Biochemist: The target is holo-[acyl-carrier-protein] synthase from Eubacteriales, and the binder is a 64-residue minibinder.

Target sequence: MIIGIGVDMCSISRMEKLVDNNRFVERIFTSDEKTYAESRGVFKVSSLAAMFAAKEAFMKAIGTGIGPVPFKDIQIIHNELGKPYFVLHGKAEDILKQLGGESTHLSISHEGDIAIAFVVLEGNREL

Starting binder: RATARSLRRALRRVERDASPENVARFMFAAAELYNRGDMTPEVTRLVVQHLRFRDEVWARNRGV

Here is the predicted structure of the unmutated complex.
Amino acid sequence: MIIGIGVDMCSISRMEKLVDNNRFVERIFTSDEKTYAESRGVFKVSSLAAMFAAKEAFMKAIGTGIGPVPFKDIQIIHNELGKPYFVLHGKAEDILKQLGGESTHLSISHEGDIAIAFVVLEGNREL
Amino acid sequence: RATARSLRRALRRVERDASPENVARFMFAAAELYNRGDMTPEVTRLVVQHLRFRDEVWARNRGV
């Protein structure tokens, strides 16, 4: 059962300006996410934009918008092949469970100056 | 301008070739529909199908 869908787009050039603000970076990104972005070299800012879009898309999918869920509770991890997926903590994990969510799906892409993320939340009914 | 028909065509292209360009074309079309409030049942199915397909592609490429 689909319990929520969210999409968000983030300008890479705008993210480039935002990352100059250390308070912004420390509020939004986990240390692992920052380490991943650094490993991307010239694609550091586009990776940050993509992860930010993913967090925003998740918040839209649960219906809170940019709201009470801390951004760091919505962590994006990449496997060895570069597949992005969510690791949820704290309030993000609790809200997903309260909504009956059991799985998350995340798709990320880039084109030009835009990073885009789509999130689908699925849950099972009992039985 | 994105429609359910154009989104379906974009999904078929992703399923034949999951290149960054084809994925981006699908995702931007889907985002346009989402932002217009046009997430009909058909559009929703196409989005879910895309995400499940990408999960399958990643599973196949995990180096098994």

Where does the binder sit?

Structural biologist: Its second and third helices lie across the target's beta strands, on a surface mixing hydrophobic, polar and charged side chains. Every structure and effect on binding here is a model's prediction, presumably a reasonable guess, but not a measurement.

Biochemist: What happens with p.Glu15Arg and p.Gly63Pro?

Structural biologist: The mutant ranks about the same, so the starting binder remains the working design. Position 15, in the first helix, has no steady target contact with either charge. Pro63, in the tail, gains packing against target Leu81 without evident benefit.

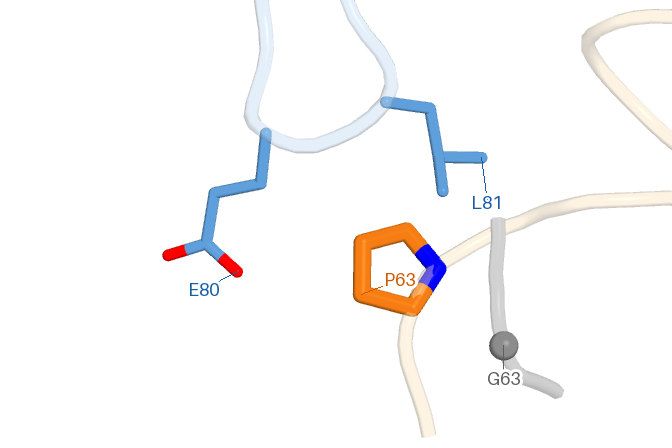
The p.Gly63Pro site, with the old residue in gray, the new in orange, and target Glu80 and Leu81 in blue. Only one of the repeated predictions is pictured each time, with dashes for its possible hydrogen bonds; the description keeps to bonds found in a majority of the models.

Biochemist: And p.Phe28Leu with p.Tyr34Trp, in the second helix?

Structural biologist: Computed binding goes down sharply. Leu28 keeps contact with target Glu111 and Ile116 but loses Met9 and Ile114. Trp34 lacks tyrosine's hydroxyl and loses the hydrogen bond to the backbone of target Ile5. Either loss could be responsible.

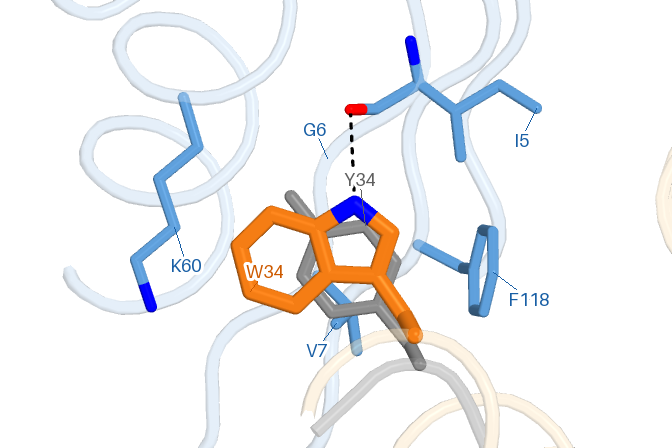
Mutation p.Tyr34Trp beside target Ile5, Gly6 and Val7.

Biochemist: What about p.Arg52Phe and p.Arg62Thr?

Structural biologist: That pair ranks worse. Arg52, in the third helix, forms a salt bridge with target Glu122, which uncharged phenylalanine only grazes. Tail position 62 makes little contact before or after, so the lost bridge is the likelier cause.

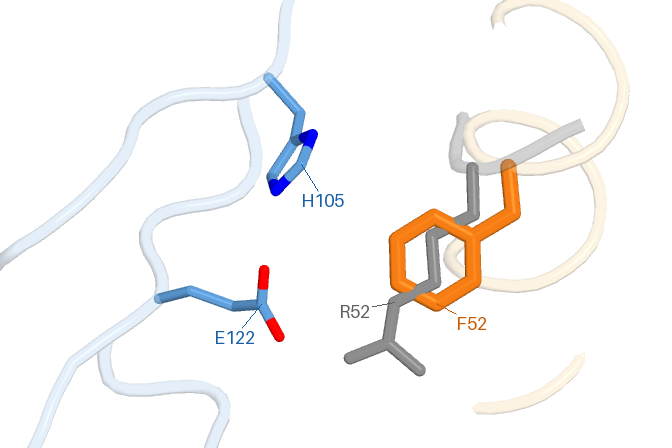
Mutation p.Arg52Phe with target His105 and Glu122.

Biochemist: How do p.Met27Gln and p.Arg54Met fare?

Structural biologist: They come out level in the prediction and are not kept. Met27 lies against target Ser107 through Ser109, Ile116 and Ala117; glutamine instead hydrogen-bonds to both serines and rests on target Phe118. Met54 gives up arginine's hydrogen bond to target Ser107. Gains and losses may cancel.

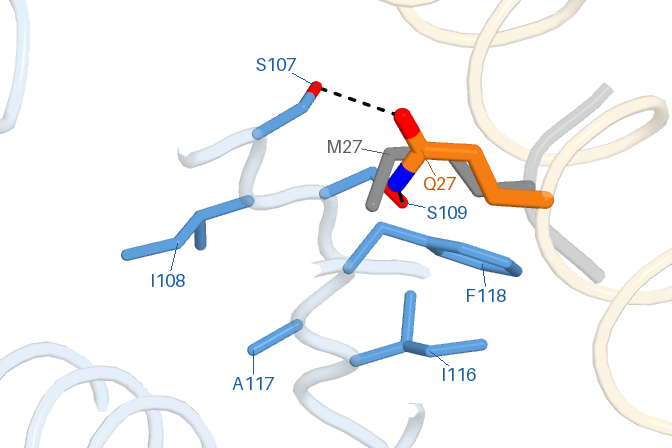
Mutation p.Met27Gln among target Ser107, Ser109, Ile116 and Phe118.

Biochemist: What do p.Pro20Gly and p.Val48Arg do?

Structural biologist: This mutant comes out far ahead in the prediction and becomes the working design. Position 48 exchanges packing against target Ile2 and Val120 for a salt bridge with Glu122. Gly20, early in the second helix, only brushes the target, as proline does. The binder also shifts, bringing its Val23 onto target Ser109 and its Phe28 and Ala31 onto target Val7, while its Met27 loses some packing. The charge pair is an attractive explanation, but glycine's flexibility may contribute.

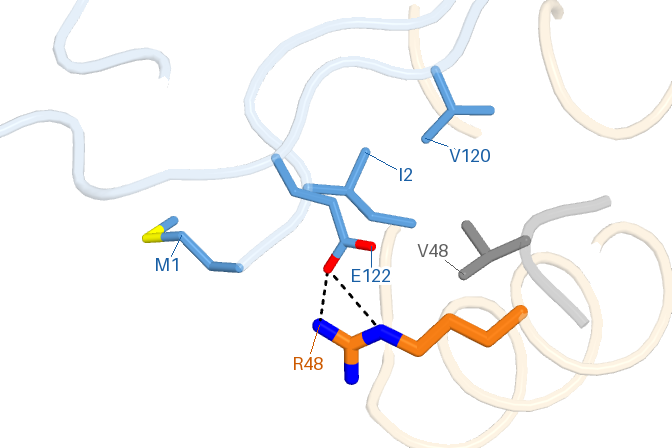
Mutation p.Val48Arg with target Ile2, Val120 and Glu122.

Biochemist: From there, what about p.Gly20Asp and p.Arg62Phe?

Structural biologist: They are expected to reduce affinity. Yet Asp20 gains hydrogen bonds to target Ser109 and the His110 backbone, and Phe62 preserves packing against target Leu81. Placing a carboxylate against target Glu111 may cost more than those bonds repay. Binder Tyr34 also loses contact with target Ile2.

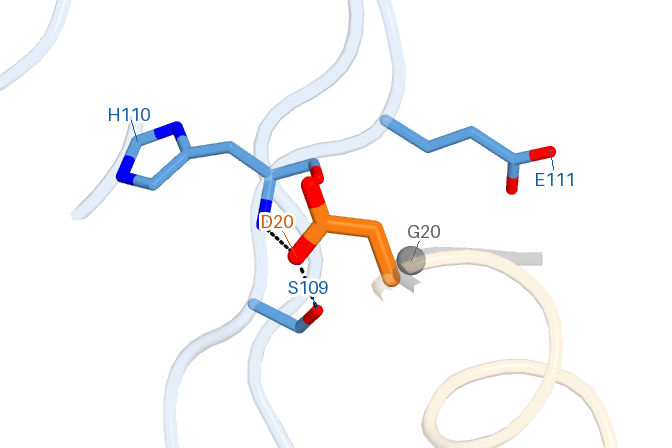
Mutation p.Gly20Asp beside target Ser109, His110 and Glu111.

Biochemist: And p.Asn35Gln, p.Arg54Asp and p.Val64Phe together?

Structural biologist: Computed binding is essentially unchanged, and the working design stays. Positions 35 and 64 have no steady target contact in either form. Asp54 retains the hydrogen bond to target Ser107, though not arginine's bond to the Ile108 backbone.

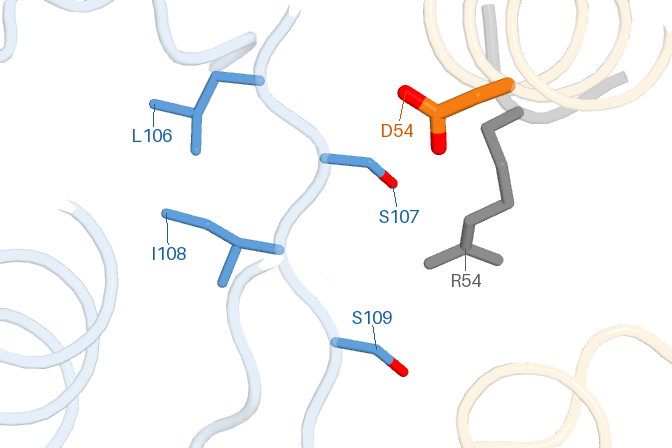
Mutation p.Arg54Asp along target Leu106 through Ser109.

Biochemist: What follows from p.Leu51Arg and p.Gly63Asn?

Structural biologist: The mutant is less likely to bind, by the model. Leu51 sits against target His105, Phe118 and Val120. Arginine adds a hydrogen bond to His105 and a salt bridge to target Glu122, but leaves both hydrophobic partners. Position 63 still makes no steady contact, so the lost packing probably outweighs the polar gains.

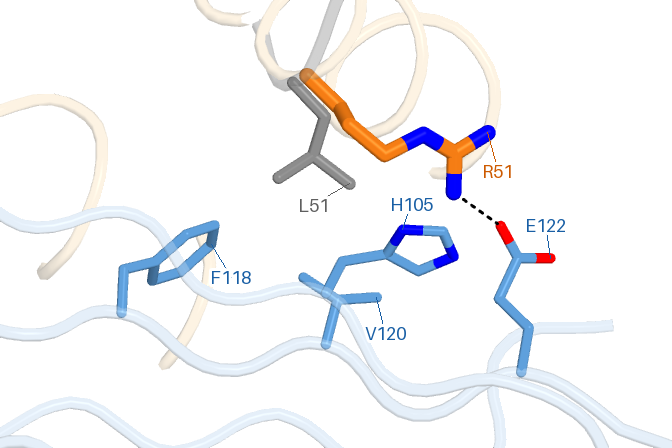
Mutation p.Leu51Arg with target His105, Phe118, Val120 and Glu122.

Biochemist: How about p.Thr44Ser, p.His50Phe and p.Val64Phe?

Structural biologist: Computed binding goes up, and all three enter the working design. His50 hardly reaches target Phe118, whereas Phe50 packs against it, plausibly a better match for that nonpolar ring. Ser44 loosens contact with target Ile2, and Phe64 skims target Ser107 and Ile108. Elsewhere, binder Met27 regains target Ser109, and binder Arg54 switches its hydrogen bond from the backbone of target Ile108 to that of Leu106. Phe50 seems the likeliest contributor, though its effect is not isolated.

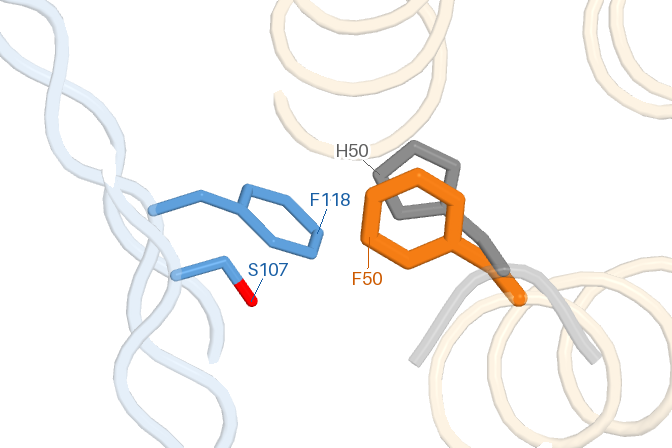
Mutation p.His50Phe beside target Ser107 and Phe118.

Biochemist: What of p.Phe50Asn, p.Leu51Phe and p.Phe64Met?

Structural biologist: They come out behind in the prediction. The larger Phe51 adds contacts with target Leu106, Ser107 and Phe118, but Asn50 scarcely meets Phe118 and Met64 has no steady contact. The second helix also loses contacts with target Ser109 and Ile116. A ring at 51 apparently cannot make up for these losses.

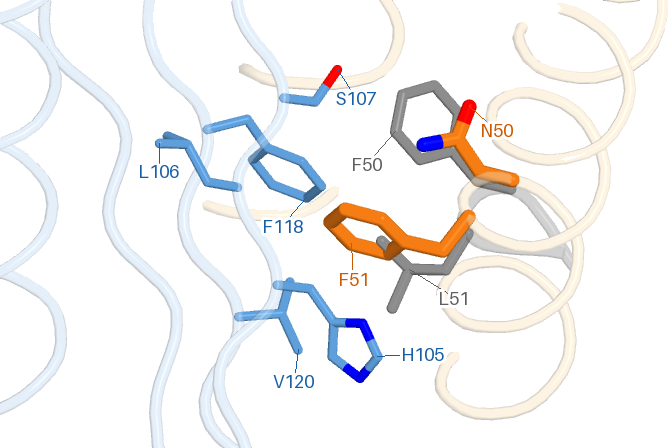
Mutations p.Leu51Phe and p.Phe50Asn with target His105, Phe118 and Val120.

Biochemist: And p.Arg54Ser, p.Trp58Glu and p.Arg62Val?

Structural biologist: This combination ranks worse. Trp58, late in the third helix, spreads over target Leu81, Gly82, Lys83 and Pro84; glutamate replaces that with a salt bridge to Lys83. Ser54 still bonds to target Ser107 but misses the Leu106 backbone. Val62 removes a positive charge near target Arg40. Better charge matching seemingly fails to offset the lost contacts.

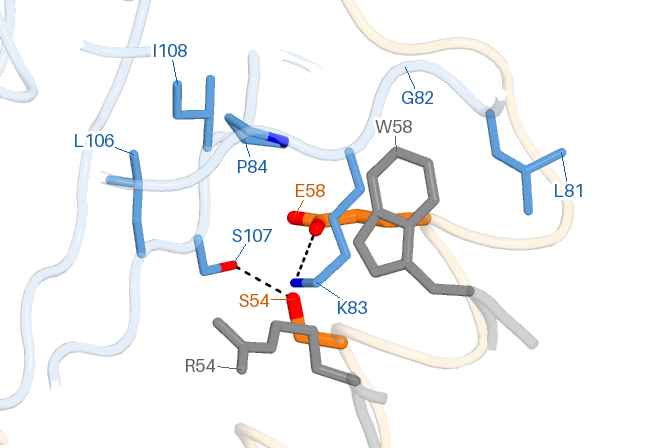
Mutations p.Trp58Glu and p.Arg54Ser with target Leu81 through Pro84, Leu106 and Ser107.

Biochemist: Where do p.Met27Arg, p.Arg54Asp and p.Trp58Tyr land?

Structural biologist: Far behind in the prediction. Arg27 hydrogen-bonds to target Ser107 and Ser109, but brings a charge against Phe118. Asp54 loses the bond to target Leu106, and the smaller Tyr58 loses target Leu81. Aspartate at 54 is tolerated in an earlier mutant, which points toward the other two mutations, although the background now differs.

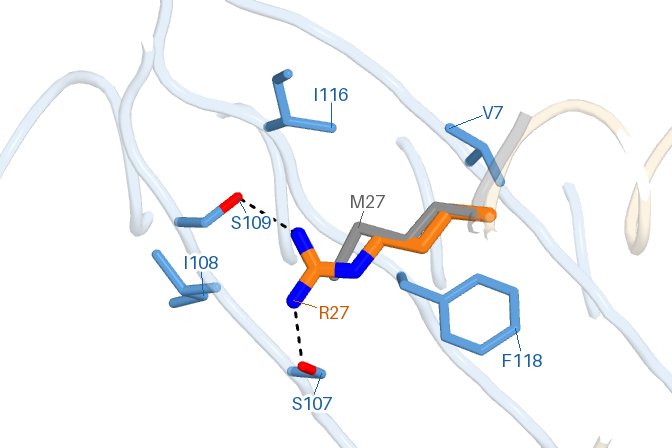
Mutation p.Met27Arg among target Ser107, Ser109 and Phe118.

Biochemist: What happens with p.Val47Met, p.Arg48Thr and p.Phe64Val?

Structural biologist: They are expected to reduce affinity greatly. Val47, in the third helix, nestles among target Ile2, Ile5 and Val120, while methionine contacts only the isoleucines. Thr48 loses the salt bridge to target Glu122, and Val64 gives up glancing contacts. The changes at 47 and 48 are the main suspects.

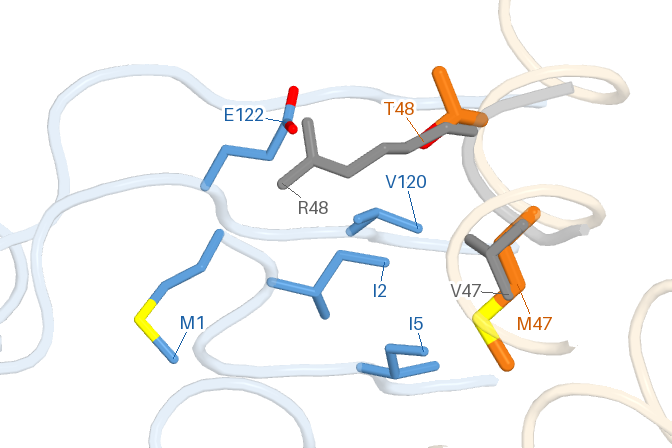
Mutations p.Val47Met and p.Arg48Thr with target Ile2, Ile5, Val120 and Glu122.

Biochemist: How do p.Ser44Asp and p.Arg54Leu compare?

Structural biologist: Computed binding goes down. Position 44 only brushes target Ile2 either way. Leucine's side chain cannot make Arg54's hydrogen bonds to target Ser107 and the Leu106 backbone, and binder Val47 loses target Val120. Those bonds may matter in this working design, even though the early mutant carrying nonpolar Met54 holds level.

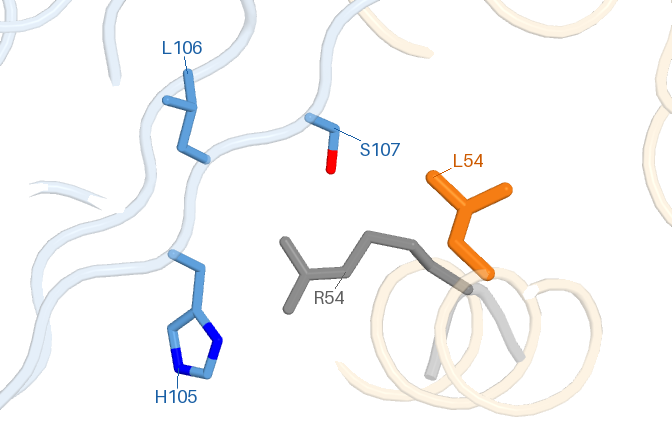
Mutation p.Arg54Leu beside target His105, Leu106 and Ser107.

Biochemist: And p.Val47Met with p.Arg62Met?

Structural biologist: The mutant ranks far worse. Met62 trades a like-charge approach to target Arg40 for packing against Leu81, which looks harmless. Met47 again loses target Val120, while binder Gly20 and Met27 lose target Ser109 and binder Met39 loses target Ile5. With Arg48 retained here, the inference is that compact, branched valine fits this patch better than long methionine.

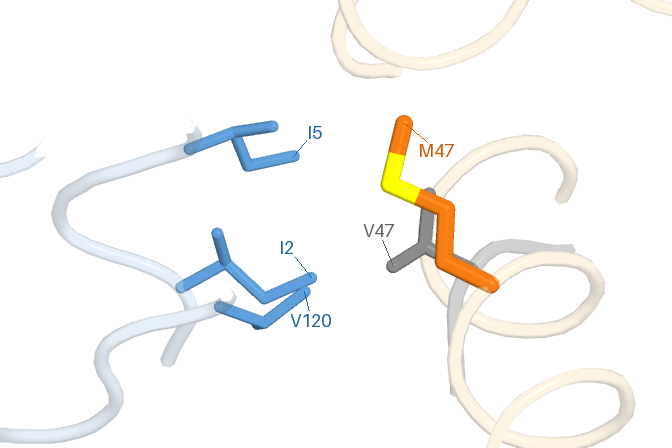
Mutation p.Val47Met among target Ile2, Ile5 and Val120.

Biochemist: What about p.Met27Leu and p.Arg62Lys?

Structural biologist: By the model, this mutant is less likely to bind. Lys62 keeps a positive charge near target Arg40. Leu27 holds target Phe118 but loses Ser107 and Ser109, and the backbone hydrogen bond from binder Gly20 to Ser109 disappears. Methionine's unbranched reach may suit this spot better.

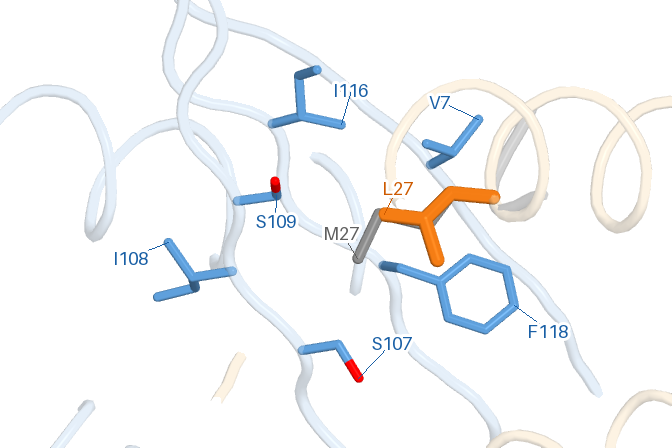
Mutation p.Met27Leu with target Ser107, Ser109 and Phe118.

Biochemist: Which design is best overall?

Structural biologist: The working design carrying p.Pro20Gly, p.Thr44Ser, p.Val48Arg, p.His50Phe and p.Val64Phe. It ranks far better than the start, and its interface is predicted with confidence.

Final binder: RATARSLRRALRRVERDASGENVARFMFAAAELYNRGDMTPEVSRLVRQFLRFRDEVWARNRGF

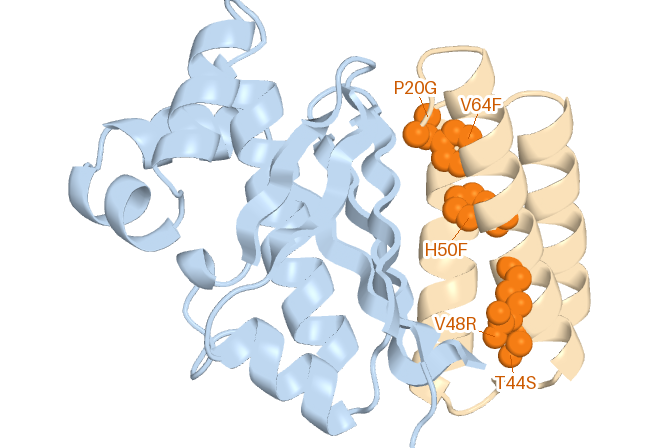
The whole final complex, with the target pale blue, the binder pale orange, and side chains that differ from the start as orange spheres.

Biochemist: So what does this target want from a binder?

Structural biologist: The predictions favor well-fitted hydrophobic side chains over the strands: binder Val47 against target Ile2, Ile5 and Val120, binder Phe50 against target Phe118, and binder Leu51 against target His105 and Val120. Around these they favor aromatics, with binder Phe28 on target Val7, Met9 and Ile116, binder Tyr34 hydrogen-bonded to the backbone of target Ile3, and binder Trp58 across target Leu81 through Pro84.

The favored polar contacts join binder Arg48 to target Glu122 and binder Arg54 to target Leu106 and Ser107, although position 54 tolerates substitutions in earlier backgrounds. Binder position 27 appears to suit a flexible, uncharged side chain that reaches the target's serines, such as methionine or perhaps glutamine.

On the binder, the predictions argue against methionine at 47, aspartate at 20, leucine or arginine at 27, phenylalanine at 52, and exchanging packing at 51 or 58 for a salt bridge. Every mutant replacing Arg62 also falls behind, though its contacts do not explain why. Because the mutations always come in groups, each of these preferences remains an inference.